# Editing a minibinder against a Dysgonomonas PhnB-like protein

The target was a PhnB-like domain-containing protein from Dysgonomonas.

Target sequence: MKLKIHLVFPGTCKEALTFYSTTLNGKIDFVFHKKDEEDAIVADADKDRISHMVIKTPHFELAGEDANSDQEVIAGNNNKLVLVFQEVTECKRVFDIFAQNGTVTMPFEKTFFCDGIGEITDKYGIPWLIMVTDEGYSA

Starting binder: HLTRREEIRRLVAEIVAAVRALGTEVVVESGDSSITLDPEDDNEEHIARFISNERHREKTLRALGLA

A model of the two together, with the target as the first chain:
Amino acid sequence: MKLKIHLVFPGTCKEALTFYSTTLNGKIDFVFHKKDEEDAIVADADKDRISHMVIKTPHFELAGEDANSDQEVIAGNNNKLVLVFQEVTECKRVFDIFAQNGTVTMPFEKTFFCDGIGEITDKYGIPWLIMVTDEGYSA
Amino acid sequence: HLTRREEIRRLVAEIVAAVRALGTEVVVESGDSSITLDPEDDNEEHIARFISNERHREKTLRALGLA
């Protein structure tokens, strides 16, 4: 059994996953459009929408798709994706890039348990917790 | 359905073998769609989905010297 992360976008899937890939030093692994599905009957508004897209980083993969244009995508507040970094410099770099196009919901600050932690809802409505690991902490 | 699925499965096996023989990544682009074929990371489900489209299948086979 495996768990996979699969995000749904209102037509912005390719833009969003490309942004994640670039920012997280990943690569685009798979891009497949709705018009190219076997026996597809696709509205003109949906022809360029993503049926399935996958990016891979050295550490994980992330997938997404676009909803059809006649469906609303409603962002929730009862979930978040967590990025855990080994070093504060790289963590801060990613946080600042996400912040440029998103809304900071918790400022990036050091805490008693973490050398840096913050929260952002990005441009695409995805909530992220971005933090430095407390693993590998040595006395 | 079964015959088509068997043909797709056979082609996937040939594609995987060809990529492994090359020993390096191959990126296949077909229109705005793409797949990365990695000799160390076989995603046969993605390969099968990609080549179910005739145009994507043709480009994949040509990129690997199988067509």

Every structure and outcome here came from a prediction model, not from a lab measurement.

## Ser33→His/His56→Ala

Predicted binding was much weaker with binder edits Ser33→His/His56→Ala. Ser33, on the second strand, had hydrogen-bonded to target His33 and Asp36. His56, in the third helix, had rested against target Phe32 and also bonded to Asp36. The candidate could not be placed reliably, and neither edit could be blamed alone.

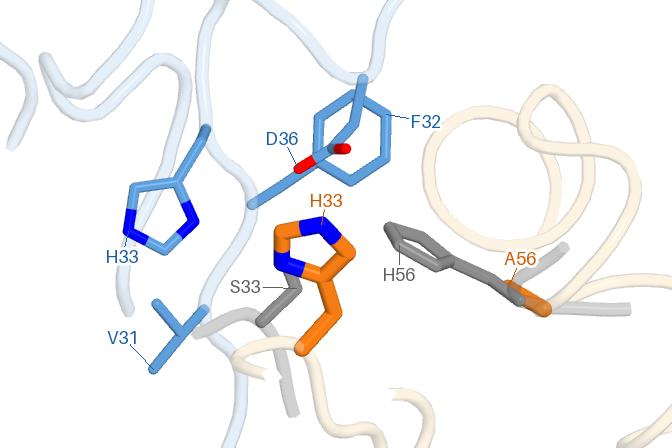
Ser33→His/His56→Ala near target Phe32, His33 and Asp36, with old side chains gray, new ones orange and target residues blue. Here and below, any dashes link polar atoms that lie close in one sampled model; only those that persist from model to model count as bonds in the text.

## Arg49→Met

Arg49→Met, in the second helix, strengthened predicted binding, making this candidate the parent for further edits. Arginine's salt bridge to target Glu37 and contacts with Ser51 and His52 disappeared, while methionine still lay against target Phe30 and Phe32. A flexible, nonpolar side chain probably suited those rings better.

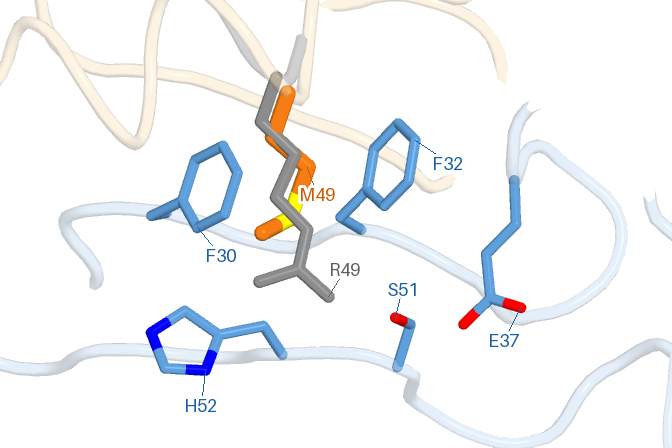
Arg49→Met with target Phe30, Phe32, Glu37, Ser51 and His52.

## Ser34→Phe

Ser34→Phe left predicted binding about the same and was not kept. This strand position held its backbone hydrogen bond to target Val31, and the ring added packing against target Ile28 and Val31, to no evident benefit.

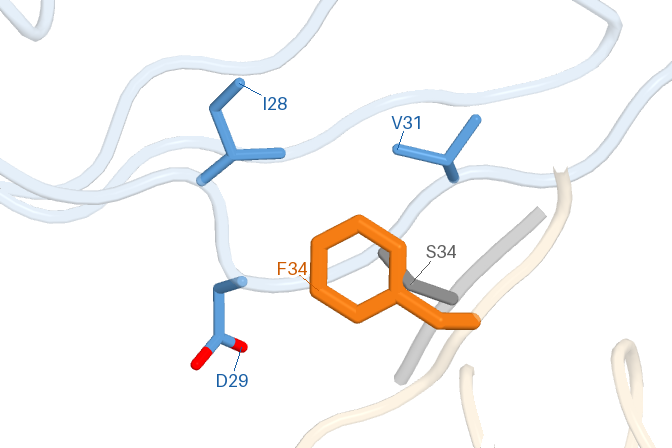
Ser34→Phe beside target Ile28 and Val31.

## Glu25→Gln/Asn53→Leu

The loop edits Glu25→Gln/Asn53→Leu made predicted binding far weaker. In the parent, Glu25 formed a salt bridge with target Lys27, and Asn53 sat against target Asp36. Glutamine removed a charge and leucine a polar amide, but no trustworthy arrangement emerged to show the consequences.

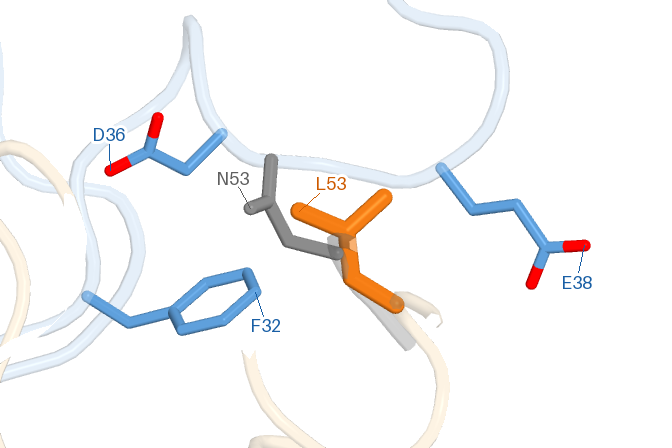
Asn53→Leu near target Phe32, Asp36 and Glu38.

## Glu25→Tyr

With Glu25→Tyr, predicted binding was essentially unchanged, so the parent stayed. Tyrosine lost the salt bridge to target Lys27 and found no lasting contact. That bridge seemed dispensable, which cast suspicion on Asn53→Leu in the previous candidate.

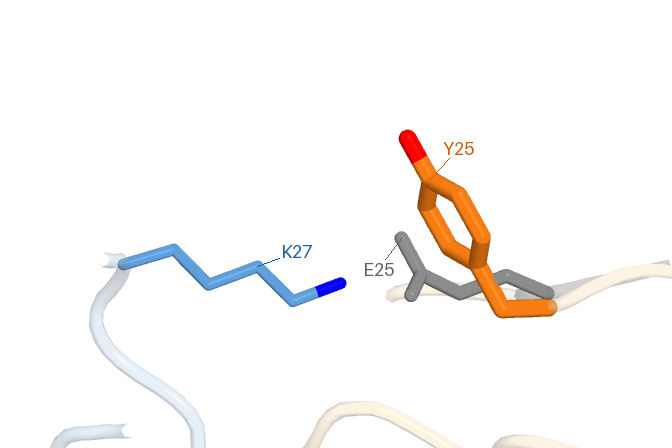
Glu25→Tyr with target Lys27.

## Ser34→Ile/His46→Asp

Ser34→Ile/His46→Asp gave stronger predicted binding, and both edits were carried forward. Isoleucine, whose branched shape suits strands, kept the backbone bond to target Val31 and added packing against it. In the second helix, Asp46 retained histidine's contact with target Phe30 and hydrogen bond to His52, though it lost target Val54 and sat near the like-charged Asp29. Either edit could have driven the gain.

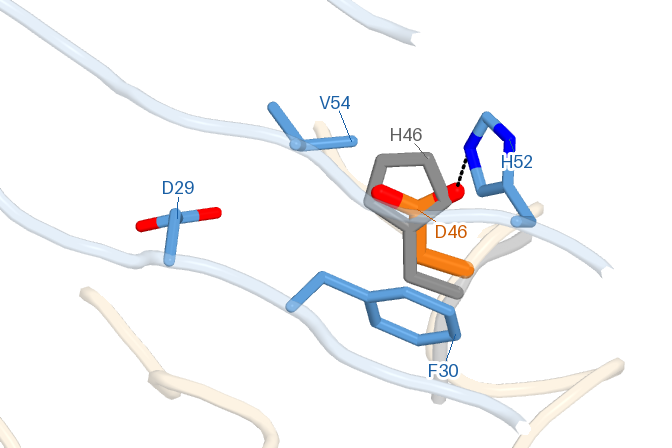
His46→Asp among target Asp29, Phe30, His52 and Val54.

## Arg4→Val/Phe50→Tyr

Predicted binding weakened with Arg4→Val/Phe50→Tyr. In the first helix, valine only grazed target Glu38, where arginine had packed and formed a salt bridge. Tyr50, in the second helix, met target Phe30 as phenylalanine had. The lost bridge was a plausible cause, though the added hydroxyl may also have mattered.

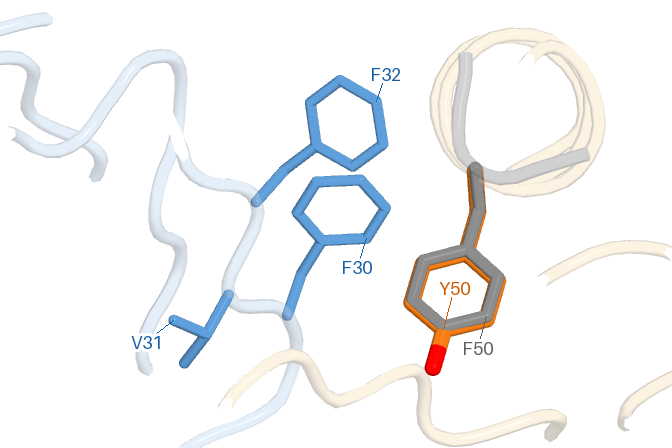
Phe50→Tyr beside target Phe30 and Phe32.

## Phe50→Ile/Asn53→Lys

The Phe50→Ile/Asn53→Lys candidate was predicted to bind much more weakly. Ile50 reached target Phe32 as well as Phe30, and Lys53 traded asparagine's contacts with target Asp36 for a salt bridge to Glu37. The binder shifted, losing Arg4's bridge to target Glu38, Ser33's bond to target His33 and Ile34's packing against target Val31. The new contacts apparently did not compensate.

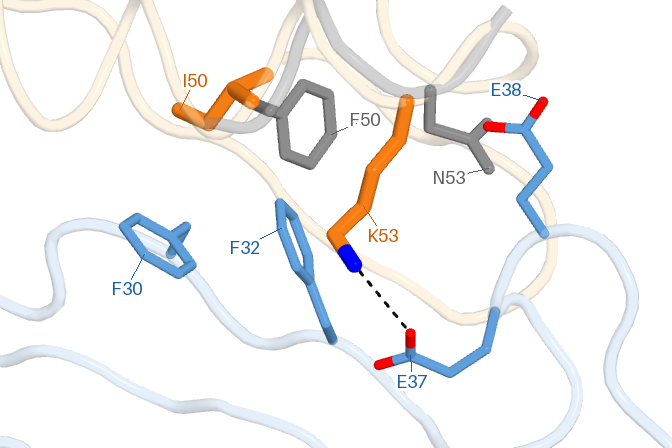
Phe50→Ile/Asn53→Lys with target Phe30, Phe32, Glu37 and Glu38, the old binder overlaid on the new pose.

## Asp41→Trp

Asp41→Trp weakened predicted binding. The loop aspartate had formed a salt bridge with target Lys56, which the bulky, uncharged tryptophan hardly reached.

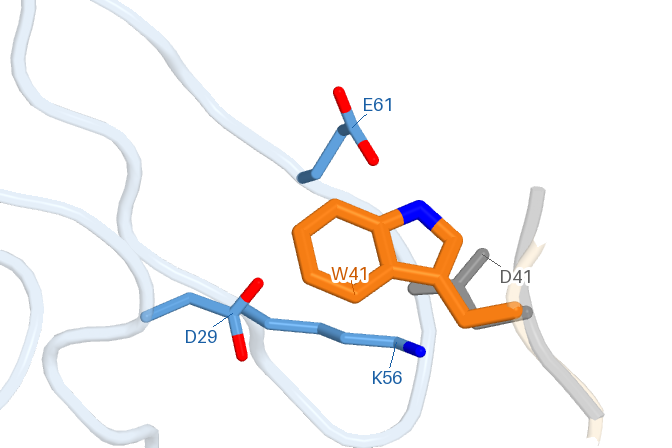
Asp41→Trp near target Asp29, Lys56 and Glu61.

## Asp41→Asn

Asp41→Asn made little difference to predicted binding and was not adopted. It too gave up the bridge to target Lys56, so tryptophan's penalty probably came from its size or nonpolar character more than from the missing charge.

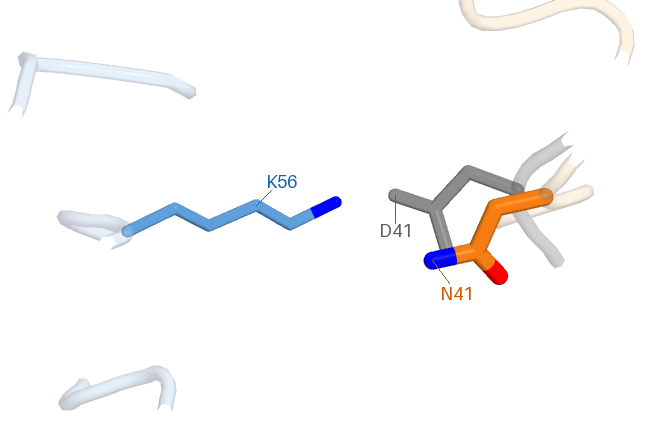
Asp41→Asn with target Lys56.

## Ile34→Thr/Asn53→Leu

Much weaker predicted binding followed Ile34→Thr/Asn53→Leu. The parent's Ile34 had leaned on target Val31, while Asn53 had touched target Phe32 and hydrogen-bonded to the backbone of Asp36, which leucine's side chain cannot do. Like the earlier Leu53 candidate, this one had no dependable placement, although leucine was never tested alone.

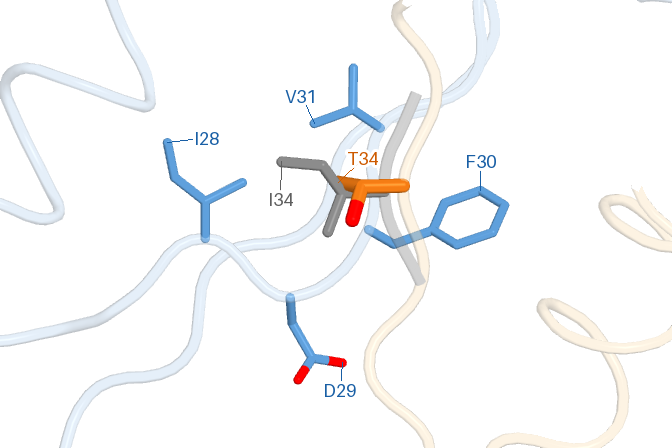
Ile34→Thr beside target Ile28, Phe30 and Val31.

## Ile34→Phe

Ile34→Phe left predicted binding far weaker. The ring kept isoleucine's contacts with target Val31 and reached Ile28, while binder Asn53 stopped packing against target Asp36. These changes did not explain so large a drop, especially as phenylalanine had matched serine in an earlier parent.

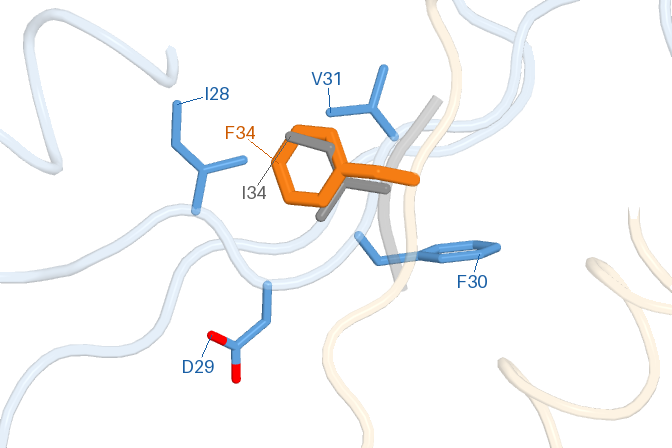
Ile34→Phe beside target Ile28 and Val31.

## Thr36→Trp/Asp46→Asn

Predicted binding held roughly steady with Thr36→Trp/Asp46→Asn, and the parent stayed. On the second strand, tryptophan preserved threonine's backbone pairing with target Asp29 and extended to Lys27. Asn46 kept the contacts with target Phe30 and His52 without putting a negative charge near Asp29, hinting that hydrogen bonding mattered more there than charge.

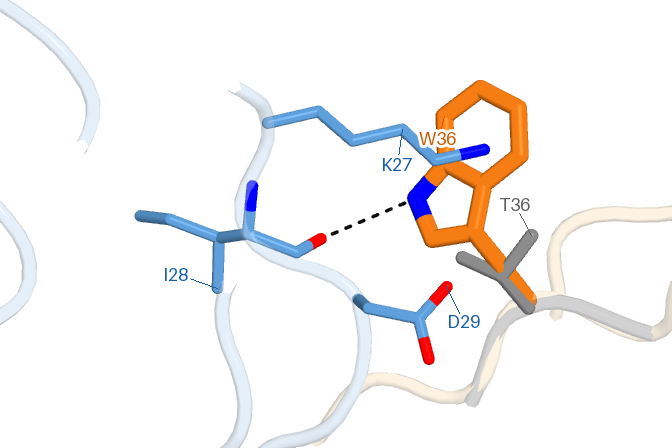
Thr36→Trp with target Lys27, Ile28 and Asp29.

## Thr36→Tyr/Met49→Ile

Thr36→Tyr/Met49→Ile greatly weakened predicted binding. Thr36 had paired with target Asp29, and Met49 had nestled against target Phe30, Phe32 and His52; the candidate's own placement was uncertain. Since position 36 had accepted tryptophan, isoleucine's branching at 49 was the likelier problem.

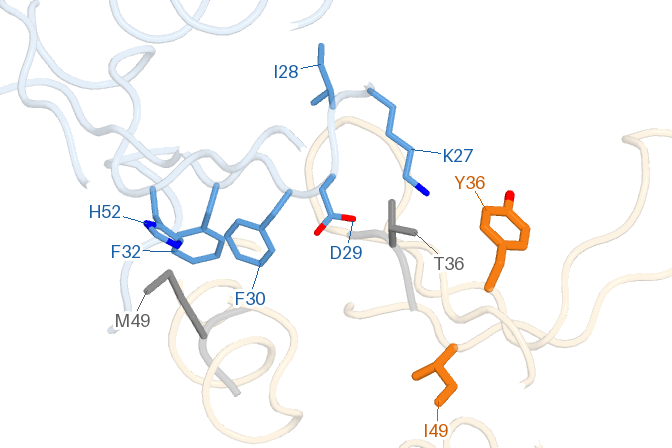
Thr36→Tyr/Met49→Ile overlaid on the parent's pose, with target Asp29, Phe30, Phe32 and His52.

## Ser33→Thr/Asp38→Ser

With Ser33→Thr/Asp38→Ser, predicted binding was much weaker. Threonine kept serine's hydrogen bonds to target His33 and Asp36 and touched Phe32, while binder loop position 38 had no persistent contact before or after. Losses appeared elsewhere, including Arg4's bridge to target Glu38 and Asn53's packing against target Asp36, suggesting an indirect effect of either edit.

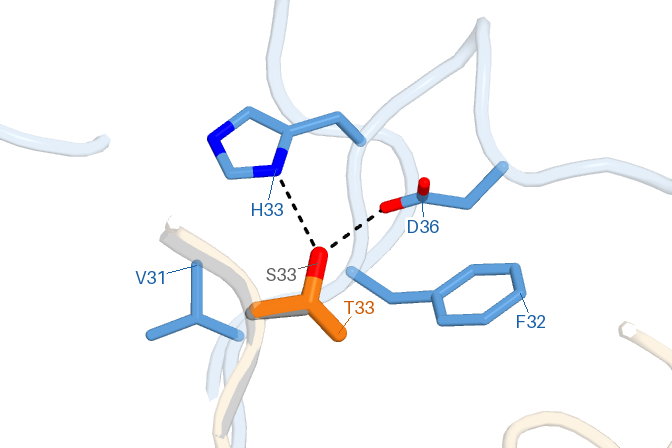
Ser33→Thr near target Phe32, His33 and Asp36.

## Ser33→Asp/Thr36→Val

Ser33→Asp/Thr36→Val produced stronger predicted binding, and both edits were kept. Asp33 lay against target Val31 and Phe32 and hydrogen-bonded to the backbone and side chain of His33. However, it brought a like charge near target Asp36, which lost its bond to binder position 33 and its contacts with binder His56. Val36 gave up threonine's side-chain hydrogen bond but still paired with target Asp29, and binder Ser52 gained contact with target Glu38. A snugger fit along the strand may have outweighed the losses, though neither edit was isolated.

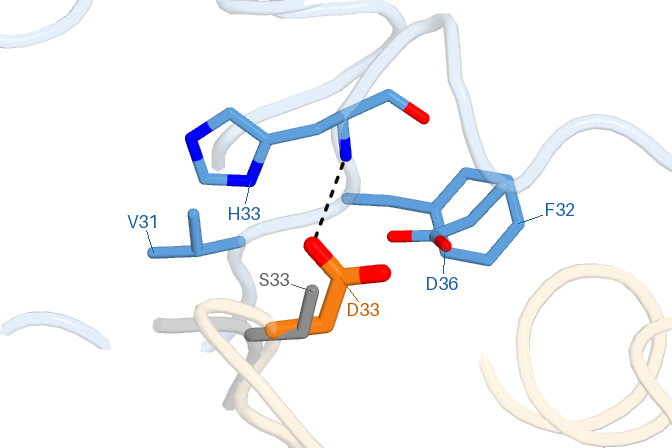
Ser33→Asp near target Val31, Phe32, His33 and Asp36.

## Ser33→Asp/Ser34→Ile/Thr36→Val/His46→Asp/Arg49→Met

That last candidate was the best overall, with a confidently modelled interface and much stronger predicted binding than the start.

Final binder: HLTRREEIRRLVAEIVAAVRALGTEVVVESGDDIIVLDPEDDNEEDIAMFISNERHREKTLRALGLA

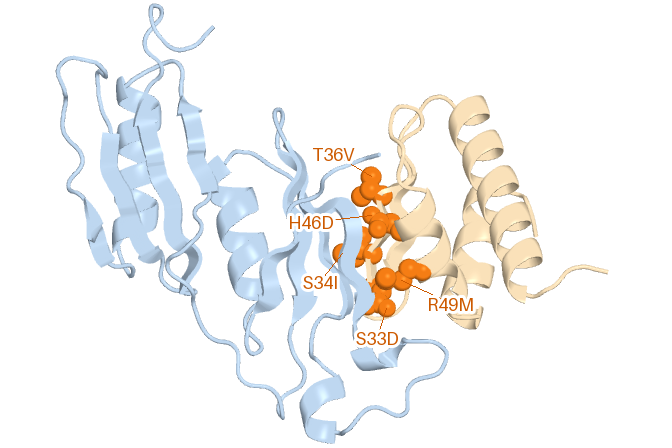
The final complex, target pale blue and binder pale orange, with side chains that differ from the start as orange spheres.

## What this target wants

The predictions favored a binder strand paired with the backbone of target Asp29 and Val31. The best version had branched, nonpolar Ile34 and Val36, with Ile35 against target Phe30 and Asp33 hydrogen-bonding to target His33.

They also favored nonpolar cover for target Phe30 and Phe32, supplied by binder Met49 and Phe50, and a small polar residue at binder position 46 bonding to target His52. Around that core, binder Arg4 and Asn53 seemed worth keeping for their links to target Glu38 and Asp36, whereas the salt bridges from binder Glu25 and Asp41 appeared optional.

The predictions disfavored tryptophan at binder position 41 and phenylalanine in place of Ile34. Leucine or lysine at 53, isoleucine at 49, and histidine or threonine at 33 also looked risky, although each was seen only alongside another edit.